# Minibinder design against a PemK/MazF family toxin

The target is a type II toxin-antitoxin system PemK/MazF family toxin from Thermococcaceae.

Target sequence: MNPKGELSQWEIVLVDFPFVDLTSRKLRPALVASNKELNRISNAIVVLQITSNLNSGFAEYNVGITDRDVIRYAGTRPLRPSLIKPYVVFTLEKSLIRKRIGVLREEKIQEVKEGLKRVFGLYGQPMRVSSPLGRNFPHHPERSGEEGLKS

Starting binder sequence: GKSKKSASEEERKKFYMKQYRMALNMLKELLESLEKEKNSGKGSPELEERIKGLKEFIKEKEEELREMEKGDYSAELLYQRFMQILLSIL

The two are predicted to dock like this:
């Protein structure tokens, strides 16, 4: 199937990050987490980082995916075994999207939603800056052990 | 991450401040869209409650932004507050 129209929530896109190592840009997969209403009205979207580095980040918060979890659009390559990191979140301009890969299958969407609940339980609590929130996930996105994913 | 701390800290703060402002703008765009829906005769108690809550949240996050701009703040605090905005978007 070919992508047309508005971006859907839970769609995987390839994003051209302009701050990749300051020498070149790299295309990286990301999962659209913003809902369709926002995706339609805004020039920006909210995404979760996807990485094929299976040793990255914090295992208990990562959501594993493979190509079987994705309904791919025509002309796209199979997704390598990867991790969705619900604790690595970005707001990106839609203009940085270079390619639309596909949409997560429902079962995996539910896993991602559960992962988000766990992460947001860490950050959405009332103000307690001395709690574990002040030490843990993610201290800094660069701590993920990956290339500097900077905008 | 430990390498290049000084440059990395200021770069991280600049990066997440941009993210914070973009996310806040997305909320303002949503508010505008909801208000248009209300004014078009599609109002409901649920829509009114959503609009009220969103206005209050945006005001809170704008105040937090002004507070951070006036004072010294960590990249961690900025990121924590950014994640709270994203809660309202997801």
């Amino acid at each position: 199937m070919n992508p047309k129209g508005e971006l859907s929530q839970w769609e995987i896109v390839l994003v051209d990050f302009p701050f990749v190592d300051l020498t070149s840009r790299k295309l990286r997969p990301a999962l659209v987490a913003s809902n369709k209403e926002l995706n339609r009205i805004s020039n920006a979207i909210v995404v979760l980082q996807i990485t094929s580095n299976l040793n990255s980040g914090f295992a208990e918060y990562n959501v594993g995916i493979t190509d079987r979890d994705v309904i791919r659009y025509a002309g796209t390559r199979p997704l390598r075994p990867s991790l969705i990191k619900p604790y690595v979140v970005f707001t990106l301009e839609k203009s940085l999207i270079r390619k639309r890969i596909g949409v997560l299958r429902e079962e995996k969407i539910q896993e991602v939603k559960e992962g988000l609940k766990r992460v947001f339980g860490l950050y959405g609590q009332p103000m307690r800056v001395s709690s574990p929130l002040g030490r843990n996930f993610p201290h800094h996105p660069e701590r993920s052990g990956e290339e500097g994913l900077k905008s | 991450g430990k390498s290049k701390k000084s440059a990395s800290e200021e770069e991280r703060k600049k990066f997440y401040m941009k993210q914070y402002r973009m996310a806040l703008n997305m909320l303002k765009e949503l508010l505008e869209s909801l208000e248009k829906e209300k004014n078009s005769g599609k109002g409901s108690p649920e829509l009114e409650e959503r609009i009220k809550g969103l206005k209050e949240f945006i005001k809170e996050k704008e105040e937090e932004l002004r507070e951070m701009e006036k004072g010294d703040y960590s990249a961690e605090l900025l990121y924590q507050r950014f994640m709270q905005i994203l809660l309202s978007i997801l």

All structures and binding effects described here are computed, and none has been measured.

Trial 1. Glu76Ala and Tyr79Met are made together in the binder's third helix, where Glu76 grazes target His139 and Tyr79 hydrogen bonds to the backbone of target Tyr87. The variant is predicted to bind more weakly, so the starting design remains the running best. Neither new residue keeps a lasting contact, and the binder shifts. Methionine lacks tyrosine's hydroxyl, a plausible cause, though the two substitutions are not tested separately.

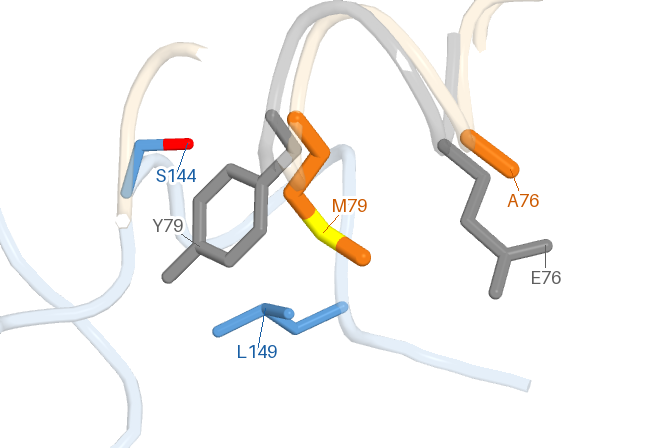
Tyr79Met and Glu76Ala near target Ser144 and Leu149, with the old binder overlaid on the new pose; old side chains are gray, new ones orange and target residues blue. Only one of the repeated predictions is pictured each time, with dashes for its possible hydrogen bonds; the text goes by what most predictions agree on, which may be fewer bonds.

Trial 2. Leu86Gly replaces a third-helix leucine that rests against target Val46 and Val89. The result is a large predicted loss, and the substitution is dropped. Gly86 makes no stable contact, and the binder moves. Removing the side chain probably leaves a hydrophobic patch uncovered, and glycine may also loosen the helix.

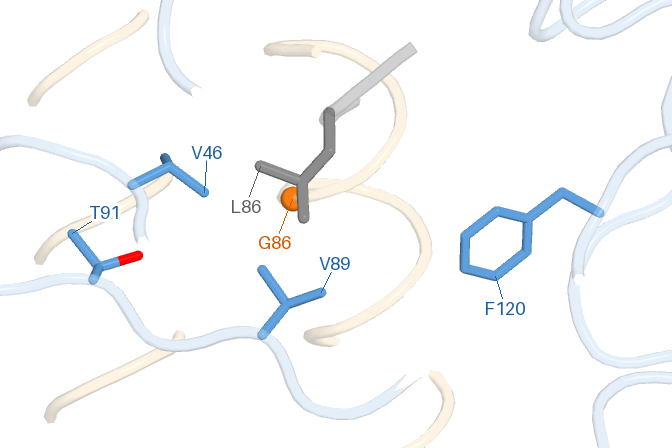
Leu86Gly with target Val46, Val89, Thr91 and Phe120.

Trial 3. Leu30Ile alters a first-helix residue lying against target Glu37, Leu38 and Ile41. This design is predicted to bind much worse and is set aside. It has no reliable modelled placement, so its contacts cannot explain why. Isoleucine is as large as leucine but branches nearer the backbone, which may fit poorly between the binder's helix and the target's.

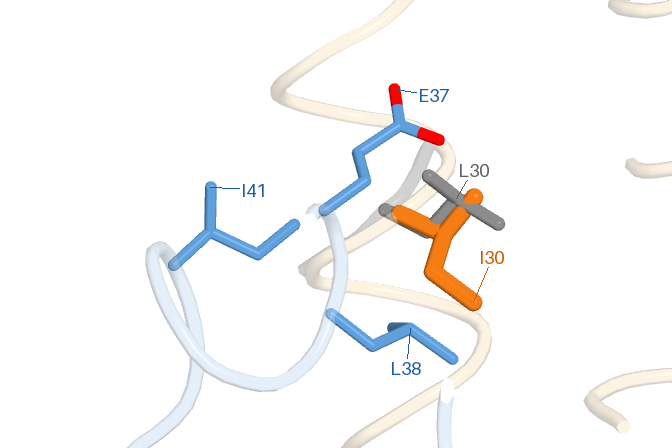
Leu30Ile overlaid on the earlier pose, with target Glu37, Leu38 and Ile41.

Trial 4. Met22Gln is paired with Leu90Glu. Met22, in the first helix, lies along target strand residues Thr91, Leu92 and Glu93, while Leu90, at the binder's C-terminus, touches target Ala33, Leu116 and Phe120. Binding is predicted to be far weaker, and neither substitution is kept. The complex cannot be modelled with confidence. Both substitutions make a nonpolar contact polar, and a charge among Leu90's hydrophobic partners seems especially costly, but either could be responsible.

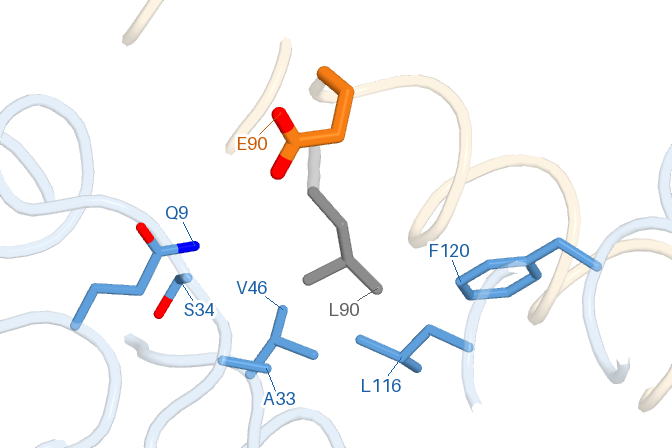
Leu90Glu overlaid on the earlier pose, with target Gln9, Ala33, Ser34, Val46, Leu116 and Phe120.

Trial 5. Glu29Phe changes a first-helix glutamate that leans against target Ser42 and hydrogen bonds to it. A large predicted loss follows, leaving the running best unchanged. No dependable binding arrangement emerges. The likely problem is that a bulky, wholly nonpolar ring cannot replace the carboxylate as a partner for the serine.

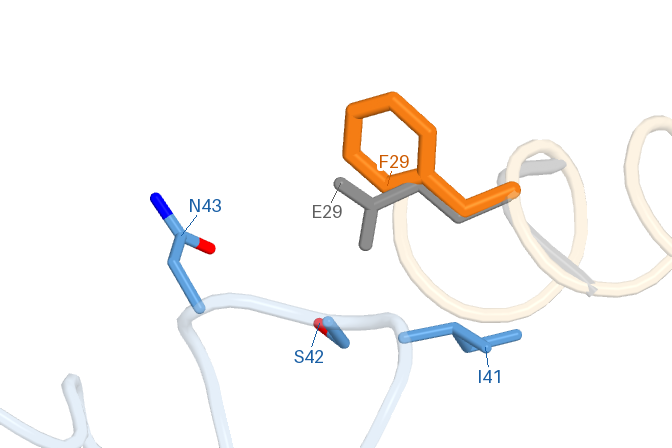
Glu29Phe overlaid on the earlier pose, with target Ile41, Ser42 and Asn43.

Trial 6. Ser33Tyr, in the first helix, comes with Glu63Ala, in the second. Ser33 only brushes target Ile41, and Glu63 has no regular contact with the target. The pair is predicted to bind more tightly and becomes the running best. Tyr33 lies against target Arg40 and Ile41 and hydrogen bonds to Arg40, while Ala63 stays off the interface. As the binder resettles, its Met22 leaves target Glu93 and its Leu30 leaves Ile41. Tyrosine's longer reach is the likelier explanation, although a contribution from Ala63 cannot be excluded.

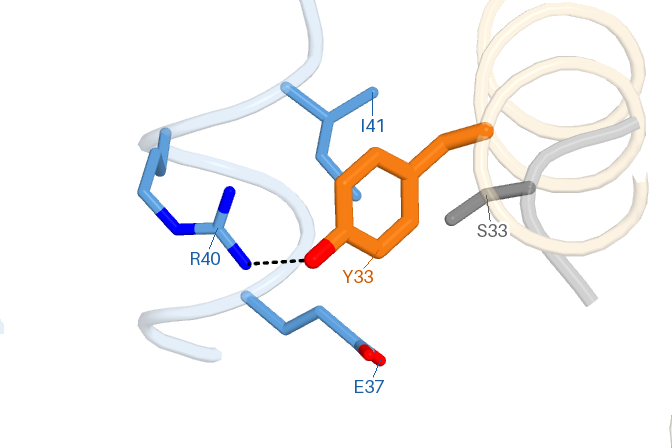
Ser33Tyr with target Glu37, Arg40 and Ile41.

Trial 7. Glu76Asp shortens a third-helix side chain that now just reaches target Ser131. Predicted binding is about the same, and the substitution is not adopted. Asp76 has no persistent partner, and the binder shifts, with its Met22 again touching target Glu93. Position 76 appears too peripheral for the shortening to matter.

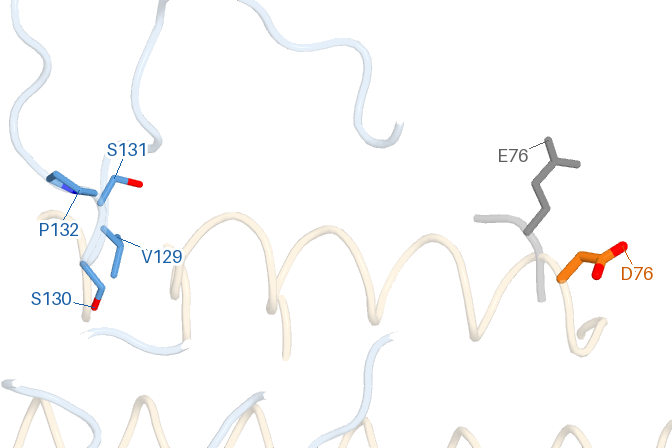
Glu76Asp with target Val129, Ser130, Ser131 and Pro132.

Trial 8. Leu87Asn puts an amide in place of a third-helix leucine touching target Phe120. There is essentially no predicted change, so leucine stays. Asn87 still touches Phe120, though binder Tyr33 loses its hydrogen bond to target Arg40. Position 87 may be exposed enough to accept a polar group, and the Arg40 bond seems not to be decisive by itself.

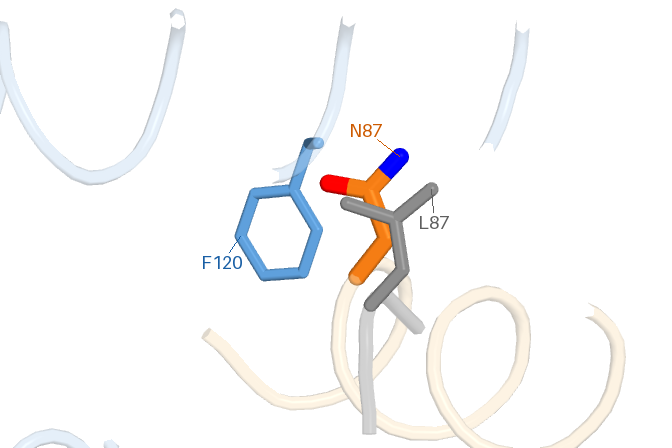
Leu87Asn with target Phe120.

Trial 9. Ala75Ile enlarges a third-helix residue that has no consistent target contact. The variant is predicted to bind about as well as the running best and is not retained. Ile75 and neighboring binder Glu76 both reach target Leu133. That residue lies in the target's proline- and glycine-rich C-terminal stretch, which may be too mobile to reward extra contact.

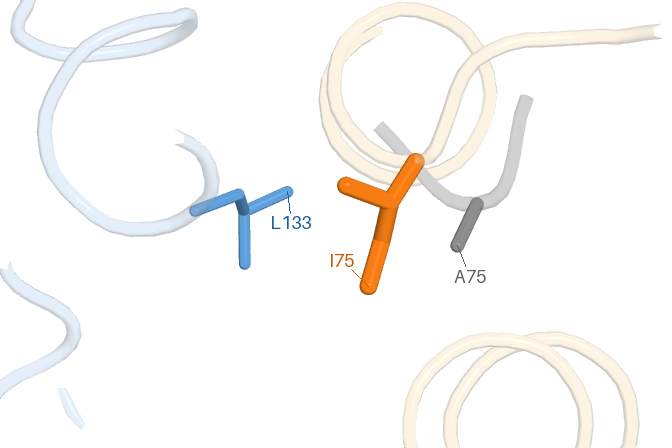
Ala75Ile with target Leu133.

Trial 10. Arg50Pro replaces a second-helix arginine that forms a salt bridge with target Glu37. The predicted effect is neutral, and the running best stands. The binder repositions, bringing Pro50 against target Pro132. Binder Met22 and Met26 pick up target Glu93 and Thr91 respectively, while binder Leu30, Met83 and Ile89 let go of target Leu38, Phe120 and Ser34. The salt bridge may contribute little, although the rearrangement could mask its loss.

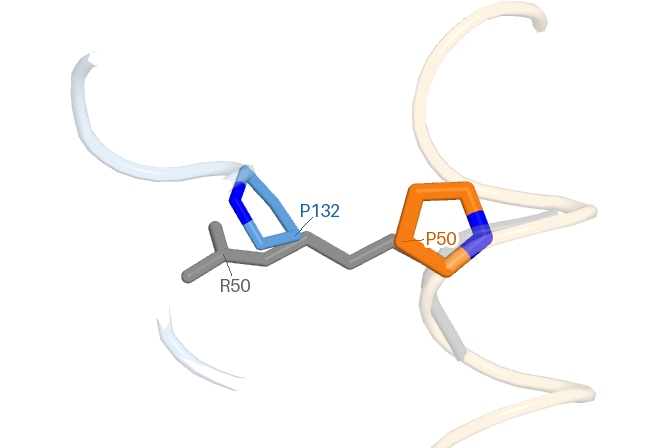
Arg50Pro with target Pro132, the old binder overlaid on the new pose.

Trial 11. Glu29Tyr returns to the first-helix glutamate that hydrogen bonds to target Ser42. This variant is predicted to bind worse and is discarded. Tyr29 rests on target Ser42 and Asn43 without making that bond, and the binder shifts so that its Met22 meets target Glu93. Tyrosine's hydroxyl may make it less disruptive than phenylalanine beside these polar residues, but both results suggest that the site prefers glutamate to a ring.

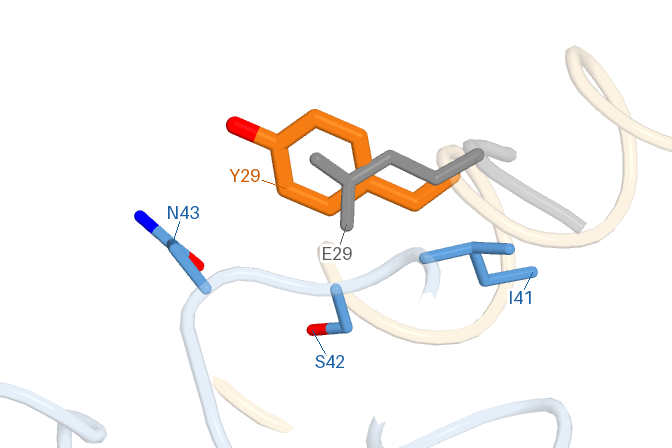
Glu29Tyr with target Ile41, Ser42 and Asn43.

Trial 12. Arg50Lys keeps the positive charge at the second-helix position paired with target Glu37. Predicted binding hardly moves, and arginine is retained. Lys50 does not hold on to the target. Binder Tyr33 now hydrogen bonds to Glu37 and binder Met26 reaches target Thr91, while binder Leu30, Ile89 and Leu90 lose target Leu38, Ser34 and Phe120 respectively. Taken with the proline result, this suggests that the salt bridge is dispensable.

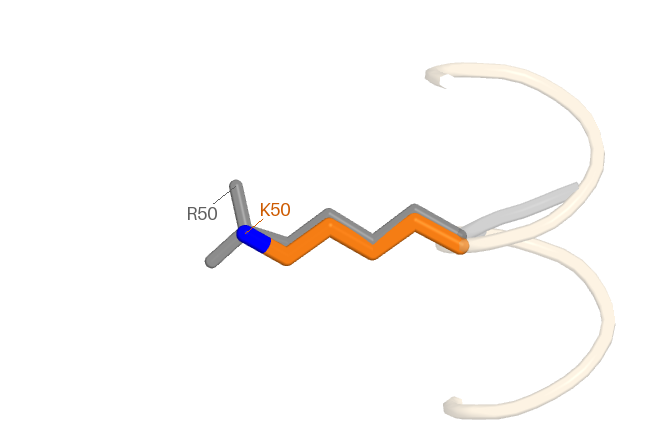
Arg50Lys, with the old binder overlaid on the new pose and no target residue near enough to draw.

Trial 13. Tyr79Glu and Met83Asn change successive turns of the third helix. Tyr79 bonds to the backbone of target Tyr87 and touches target Phe137, while Met83 sits against target Val89 and Phe120. Together they give a large predicted loss, and both are dropped. Glu79 disengages, Asn83 keeps only Phe120, and the binder shifts, with its Leu86 also meeting Phe120. Losing both the backbone bond and hydrophobic cover probably explains the result, though their shares are unknown.

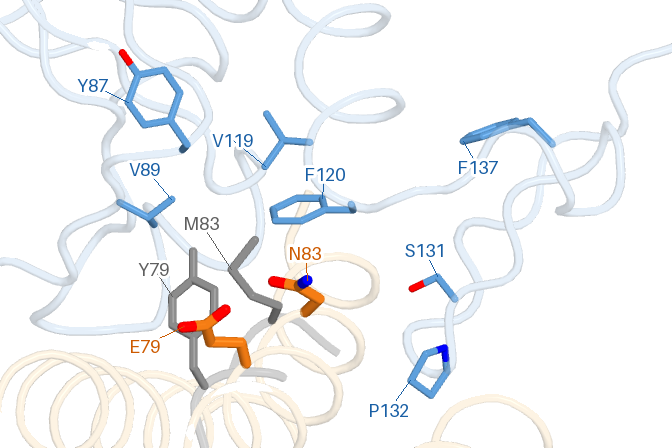
Tyr79Glu and Met83Asn with target Tyr87, Val89, Val119, Phe120, Ser131, Pro132 and Phe137.

Trial 14. Phe82Tyr adds a hydroxyl to a third-helix ring that, in the running best, only skims target Val89 and Thr91. The design is predicted to bind better and becomes the new running best. Tyr82 hydrogen bonds to both the backbone and side chain of Thr91. Elsewhere, binder Met26 reaches target Ser42, and binder Ile89 forms a backbone-to-backbone hydrogen bond with target Asn35. The ring was probably already positioned to present a hydroxyl to the target strand.

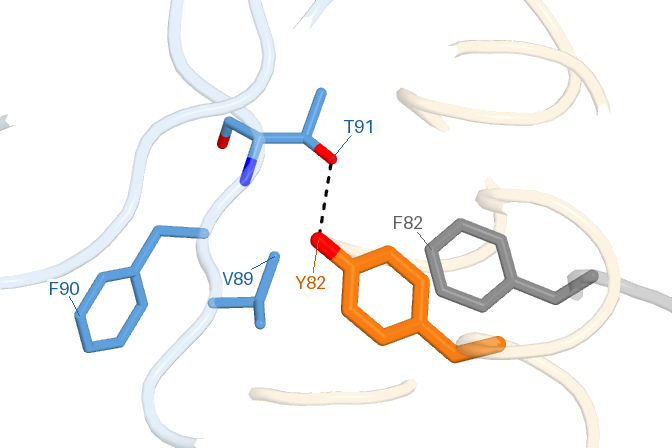
Phe82Tyr with target Val89, Phe90 and Thr91.

Trial 15. Leu90Ile reshapes the binder's C-terminal residue, which contacts target Ala33, Leu116 and Phe120. It brings a predicted gain and is carried forward. Ile90 keeps those partners and adds target Val46, while binder Gln84 and Leu87 both reach target Gly124. Isoleucine seems to fill this hydrophobic site more fully. Unlike position 30, this one lies outside a helix, where branching near the backbone may be easier to accommodate.

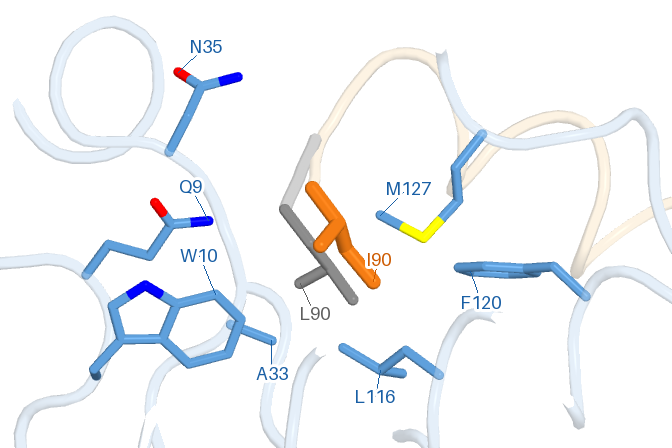
Leu90Ile with target Gln9, Trp10, Ala33, Asn35, Leu116, Phe120 and Met127.

The best design overall carries Ser33Tyr, Glu63Ala, Phe82Tyr and Leu90Ile. It is predicted to bind far more tightly than the starting design, with a confidently modelled interface.

Final binder sequence: GKSKKSASEEERKKFYMKQYRMALNMLKELLEYLEKEKNSGKGSPELEERIKGLKEFIKEKEAELREMEKGDYSAELLYQRYMQILLSII

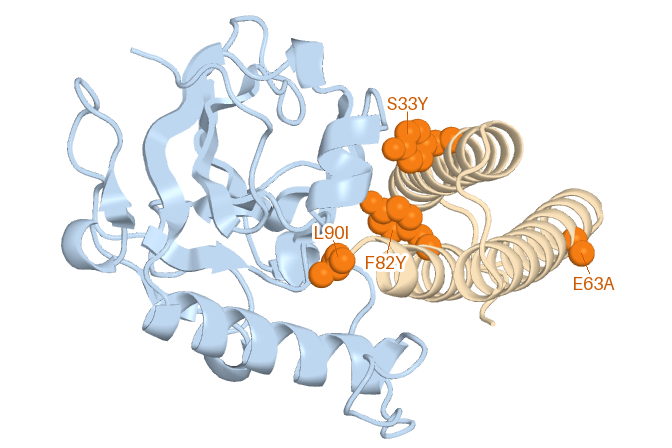
The final complex, with the target pale blue, the binder pale orange and side chains that differ from the start shown as orange spheres.

Against this target, the predictions favor close hydrophobic contact from the binder's first and third helices and C-terminus. Target Val46, Val89, Leu116 and Phe120 are covered by binder Met26, Met83, Leu86, Ile89 and Ile90, and target Leu38 by Met26, Leu30 and Ile89. Shape matters, with leucine preferred at binder position 30 and isoleucine at 90. Binder Phe15, Gln19 and Met22 line target Phe90 to Leu92, although Phe15, Gln19, Met26 and Ile89 are never varied.

Around this core, the predictions favor side chains that can reach a hydrogen-bond partner: binder Glu29 for target Ser42 and Tyr82 for target Thr91. Paired substitutions give less direct support to Tyr79 by target Tyr87 and to Tyr33 over target Arg40 and Ile41. Binder positions 50, 75, 76 and 87 tolerate the single substitutions tried, and neither the Glu37 salt bridge nor added contact with target Leu133 shows a predicted advantage. The changes to avoid are glycine at binder position 86, isoleucine at 30, aromatic rings at 29 and, as tested in pairs, polar replacements at 22 and 90 or at 79 and 83.